Biochemist: What surface does this 94-residue minibinder cover on its target, a DUF538 domain-containing protein from Camelineae?

Target: MSILIFSIIFLSTSLSVNGQKKPSVYEVLQNYTLPRGILPEGVRAYELNRKTGVFKVHFNSTCQFPIESYKVKYRPTISGIITRGRIMRLMGVSVKVLFFWLNISEVSRDGDDVEFSVGIASEEFSAKYFVDSPQCGCGYNCYNGLFSSS

Starting binder: NMSLTKLYAKKLAEALDNPESPPGVREFARLLVEGGGEMEEEELTLEEFKKTVKEEAEALAKMMKLENAEKKRKEIREFIDKVLKEIEEEEKKQ

Computed backbone of the complex, before any changes:
Amino acid sequence: MSILIFSIIFLSTSLSVNGQKKPSVYEVLQNYTLPRGILPEGVRAYELNRKTGVFKVHFNSTCQFPIESYKVKYRPTISGIITRGRIMRLMGVSVKVLFFWLNISEVSRDGDDVEFSVGIASEEFSAKYFVDSPQCGCGYNCYNGLFSSS
Amino acid sequence: NMSLTKLYAKKLAEALDNPESPPGVREFARLLVEGGGEMEEEELTLEEFKKTVKEEAEALAKMMKLENAEKKRKEIREFIDKVLKEIEEEEKKQ
Repeated sequence: MSILIFSIIFLSTSLSVNGQKKPSVYEVLQNYTLPRGILPEGVRAYELNRKTGVFKVHFNSTCQFPIESYKVKYRPTISGIITRGRIMRLMGVSVKVLFFWLNISEVSRDGDDVEFSVGIASEEFSAKYFVDSPQCGCGYNCYNGLFSSS
Repeated sequence: NMSLTKLYAKKLAEALDNPESPPGVREFARLLVEGGGEMEEEELTLEEFKKTVKEEAEALAKMMKLENAEKKRKEIREFIDKVLKEIEEEEKKQ
């Protein structure tokens, strides 16, 4: 018993407060009806208050990648409020426009579309675009890197 | 070379701070200011700067949910052309 208890504690001390397995942040997104592709790969840790929806997501470093003609940036810590199909008061995610990094403040899903908002501006993308999470650097089109433009 | 691109971008930002601008330009300016913007430093020639600004302003105007979008996008385009011309004229006086 004691050896198994020490092994369980050793394996779970970095991942759980109460010793139980914690869902991935990508599973959490899906439980809130949001596609996993809203977050890039490389999430190190996250906190979520399920009563308020207040969350933080942590990466090892700043994560940048292209999406179409835009460049997007995730700071090492991002935060916001998540509800079913929507993230509000999003902080730490920005898009480069006209030499400014503009904060993406809201993400919402309506059926087959995901909408990203920067103030009064927004862009809709098909939700199938976000089935897989992007990689830092190359983004959503990372097959061998050399063949991403097919 | 020197941070000429930062100077040009600063002149654009100053021009955006004009309450007398047409409605489309005012909405465009609010988006950049209220979007929590911070300037990024890239070194571009004046010609590269002009091309980048025209292309990105057009893209942003398409993202905006504008009533009378055609008219307001025209207002934004004319504003950008005017600002870029003013930057070019100031460069020539140096």

Structural biologist: It covers several strands and two hydrophobic loops, one carrying target L98 and F99, the other G119 and I120. All structures and binding effects here are computed, not measured.

Biochemist: Should I prioritize E38D+L60R?

Structural biologist: Not particularly; predicted binding is about unchanged. In the binder's loop, the shorter D38 keeps a salt bridge to target R75 but loses K73. In helix 3, R60 still touches target V97 and adds a hydrogen bond to Y70. The starting design remains the running best.

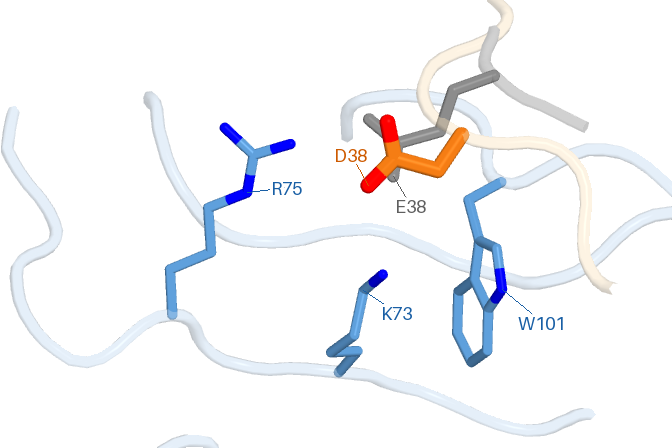
E38D near target K73, R75 and W101, with the old side chain gray, the new orange and target residues blue. The close-ups each come from a single predicted structure, whose polar contacts are dashed; the text follows the consensus of the predictions, so the two can differ.

Biochemist: How would a mutant differing only by E56I compare?

Structural biologist: Its predicted affinity is far lower, with no reliable pose. E56, in helix 3, hydrogen-bonds to the backbone of target L98, which isoleucine's side chain cannot do.

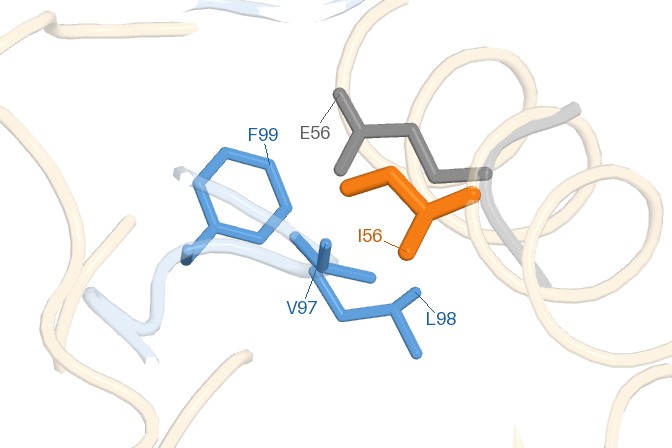
E56I overlaid on the earlier pose, near target V97, L98 and F99.

Biochemist: What is the effect of L31Y+E56D?

Structural biologist: Unfavourable: predicted binding suffers and the pose is uncertain. L31, in helix 2, lies against target V118, G119 and A121. Tyrosine may crowd them, or aspartate may fall short of the target backbone; this mutant cannot separate the two.

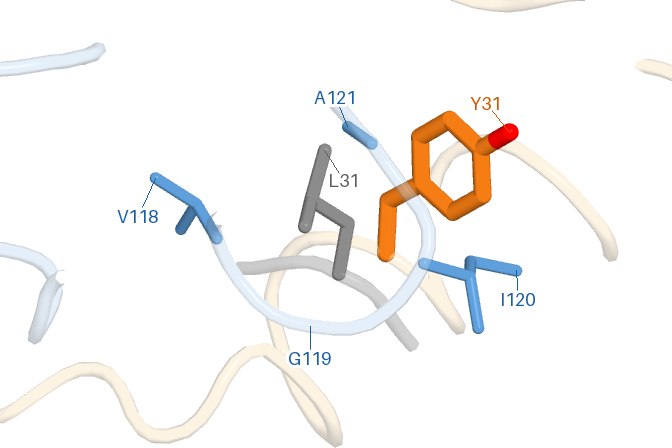
L31Y near target V118, G119, I120 and A121.

Biochemist: Is L32Y+E40D worth prioritizing?

Structural biologist: Not especially; modelled binding is similar. In helix 2, Y32 trades target L98 for F100. In the loop, D40 keeps the salt bridge to target K96, but hydrogen-bonds to W101 instead of F99.

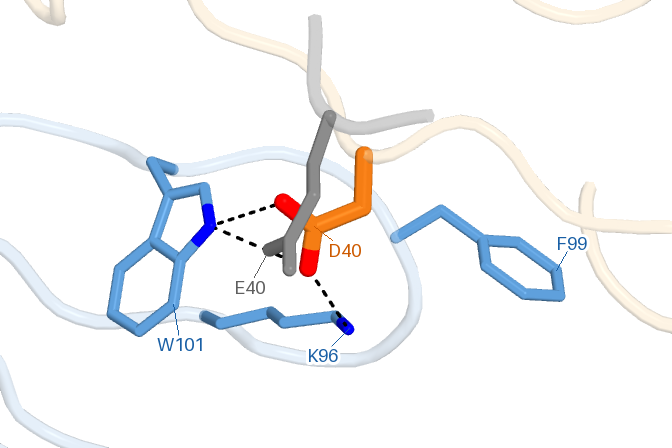
E40D near target K96, F99 and W101.

Biochemist: Imagine L31Y alone. How does affinity compare?

Structural biologist: It is predicted to be far lower, without a dependable pose. The ring probably cannot fit where leucine meets target V118, G119 and A121. Why adding E56D softens the loss is unclear.

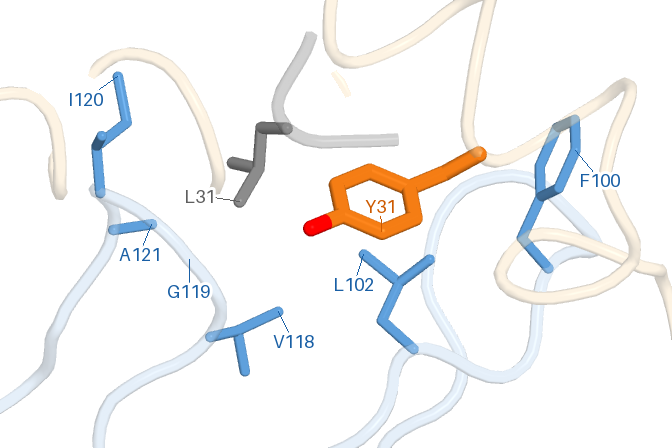
L31Y overlaid on the earlier pose, near target F100, L102 and V118 to A121.

Biochemist: How would you characterise E40M?

Structural biologist: Unfavourable in the prediction, with an unresolved pose. Methionine cannot form the salt bridge to target K96 that both glutamate and aspartate make, so the charge likely matters.

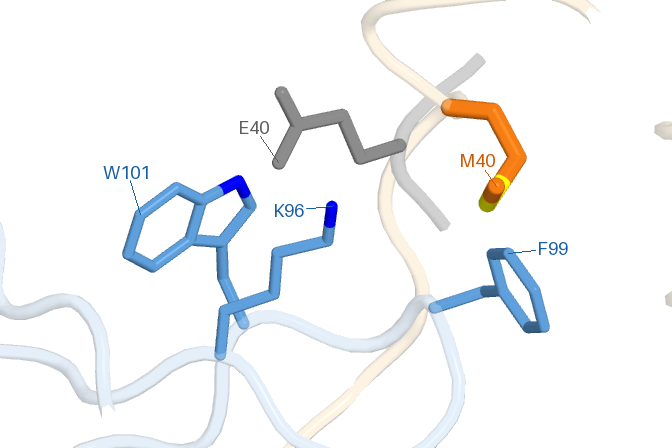
E40M overlaid on the earlier pose, near target K96, F99 and W101.

Biochemist: Should L60Y be a priority?

Structural biologist: No, predicted binding falls, and no clear pose emerges. Leucine and the flexible arginine both rest against target V97; a rigid ring may fit poorly there.

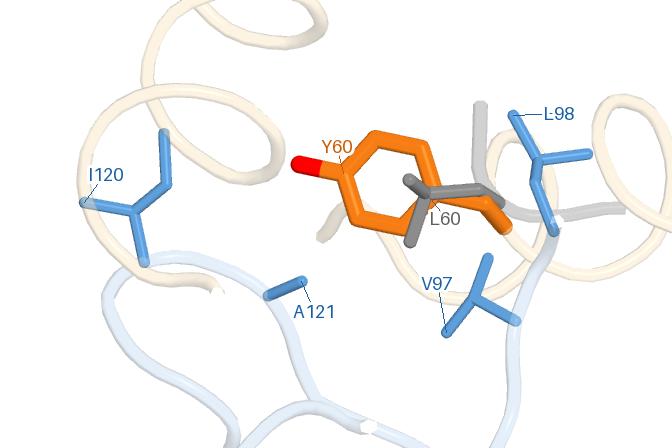
L60Y near target V97, L98, I120 and A121.

Biochemist: How does K65H compare with the running best?

Structural biologist: Its predicted affinity is far higher, so it takes over. K65, in the loop after helix 3, only grazes the target. H65 lies against target A121, hydrogen-bonds to S122 and pairs backbones with I120; the compact, polar ring seems to suit this strand edge. Binder Y8 and L12 also gain contacts across target L98 to F100.

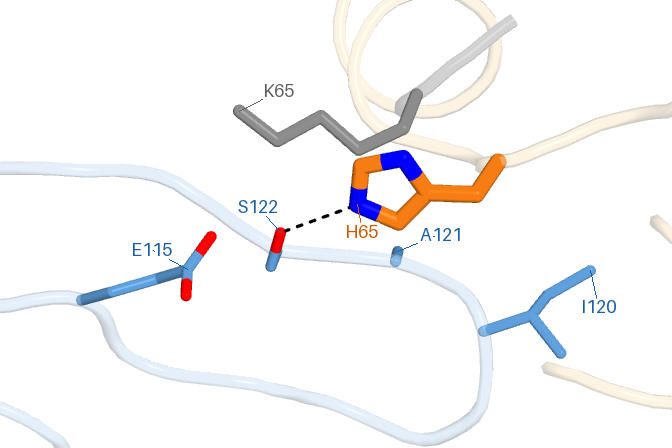
K65H near target E115, I120, A121 and S122.

Biochemist: What does V33L+M63K do to binding?

Structural biologist: Predicted binding improves, making this the running best. In helix 2, L33 packs against target F100, which valine scarcely reaches. In helix 3, K63 keeps methionine's backbone bond to target S122, adding a salt bridge to E123 and a hydrogen bond to Y70. Either replacement could be responsible.

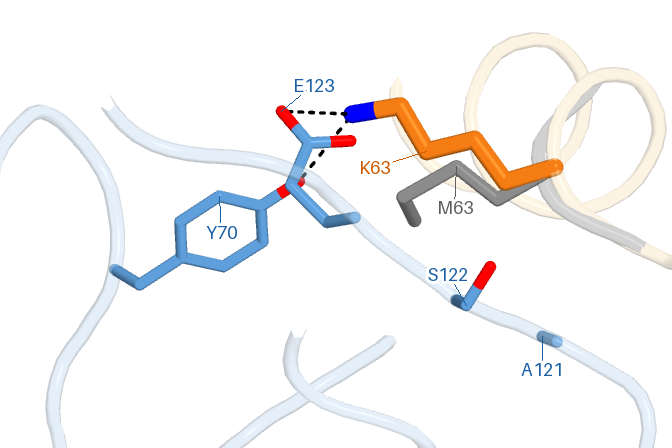
M63K near target Y70, A121, S122 and E123.

Biochemist: Would you prioritize L33D+E42K?

Structural biologist: No, binding is expected to fall. D33 gives up the packing on target F100. In the loop, E42 touches target F99 and forms a salt bridge with K96, which lysine would probably repel. Neither new residue holds a stable contact.

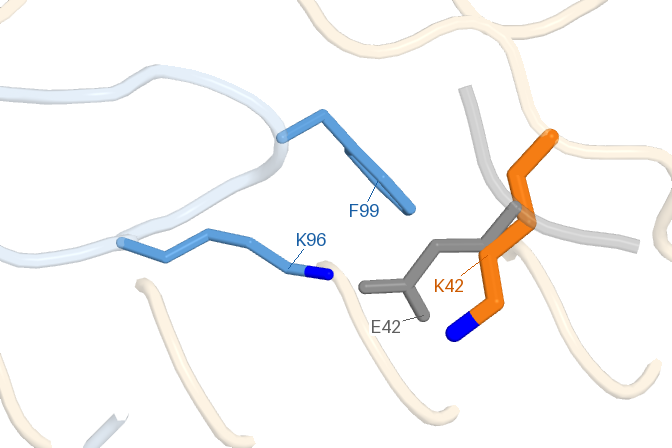
E42K near target K96 and F99.

Biochemist: Suppose the mutant is E40D+K63R. How does it compare?

Structural biologist: Predicted affinity is comparable, so the running best stays. Hydrogen bonds to target W101 and Y70 go, but the salt bridges to K96 and E123 persist, suggesting that charge matters more than exact shape.

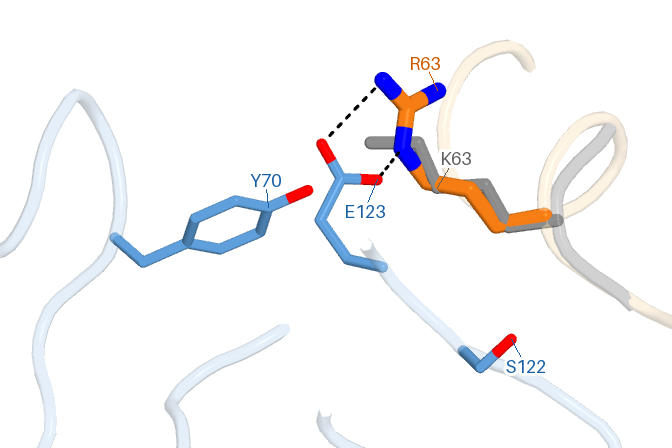
K63R near target Y70, S122 and E123.

Biochemist: And the effect of T5E?

Structural biologist: Essentially neutral for predicted binding. In helix 1, either residue touches target F99. Binder K63 loses its hydrogen bond to target Y70, apparently at little cost.

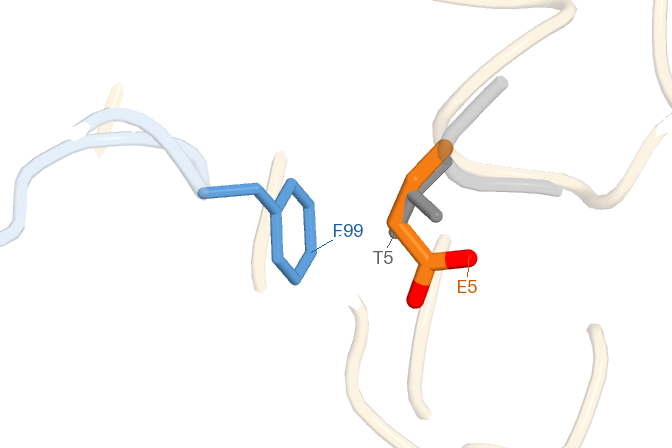
T5E near target F99.

Biochemist: Does A57S+M64D deserve priority?

Structural biologist: No, predicted binding drops sharply, leaving no trustworthy pose. A57 in helix 3 sits against target L98, and M64 in the following loop against I120. Both replacements put polar groups on greasy surfaces, so either could be costly.

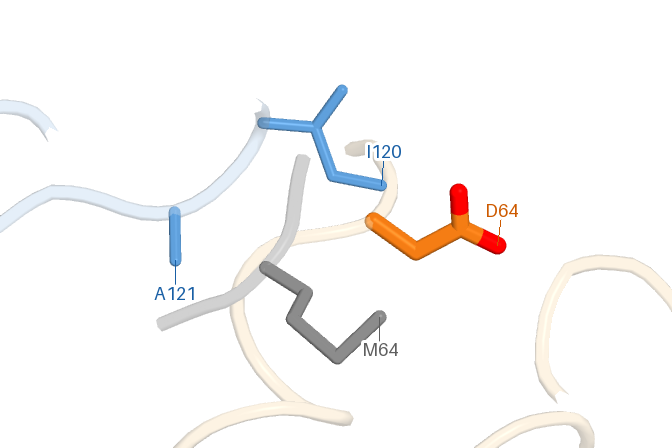
M64D overlaid on the earlier pose, near target I120 and A121.

Biochemist: Where would L60Q leave the affinity?

Structural biologist: Far lower, by prediction. Glutamine only brushes target V97, and binder Y8 and L33 lose their contacts with L98 to F100, though a few others form. Polarity alone seems an insufficient explanation, since arginine is tolerated in an earlier pairing; its longer chain may preserve the packing.

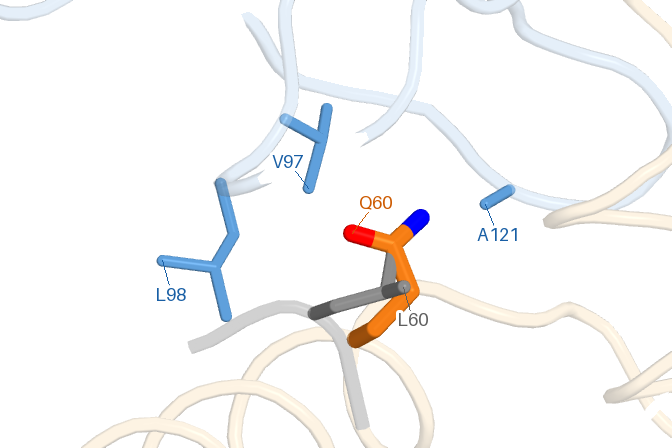
L60Q near target V97, L98 and A121.

Biochemist: How would you describe the effect of T52Q?

Structural biologist: Neutral; modelled binding hardly changes. Both residues touch target F99 from helix 3, so the running best stands.

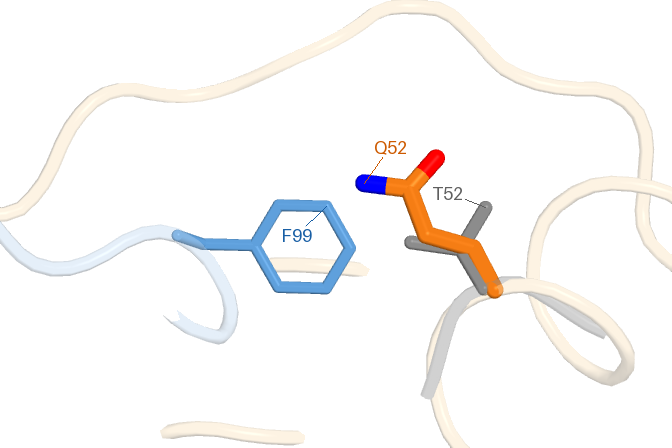
T52Q near target F99.

Biochemist: Which design is best overall?

Structural biologist: The one carrying V33L+M63K+K65H, predicted to bind far better than the start, with a confidently modelled interface.

Final binder: NMSLTKLYAKKLAEALDNPESPPGVREFARLLLEGGGEMEEEELTLEEFKKTVKEEAEALAKKMHLENAEKKRKEIREFIDKVLKEIEEEEKKQ

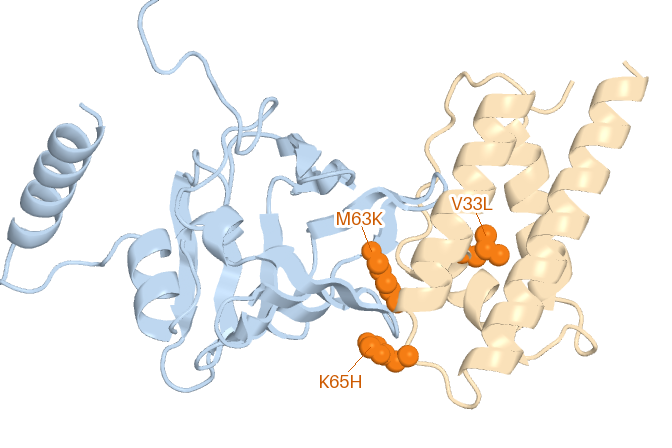
The final complex, target pale blue and binder pale orange, with changed side chains as orange spheres.

Biochemist: So what does this target want from a binder?

Structural biologist: The predictions favor hydrophobic cover for target V97 to F100, from binder residues including Y8, L32, L33, V53, A57 and L60, with E56 bonding to the target backbone. At the other target loop, they favor binder L31 against V118, M64 against I120, and histidine at 65 along the adjoining strand. They favor acids at binder 40 and probably 42, facing target K96, and perhaps a base at 63, facing E123. Binder positions 5 and 52 tolerate the polar replacements tried.

The predictions argue against tyrosine at binder 31 or 60, glutamine at 60, isoleucine at 56 and methionine at 40. Aspartate at 33 or 64, serine at 57 and lysine at 42 are also suspect, though each appears only in a pair.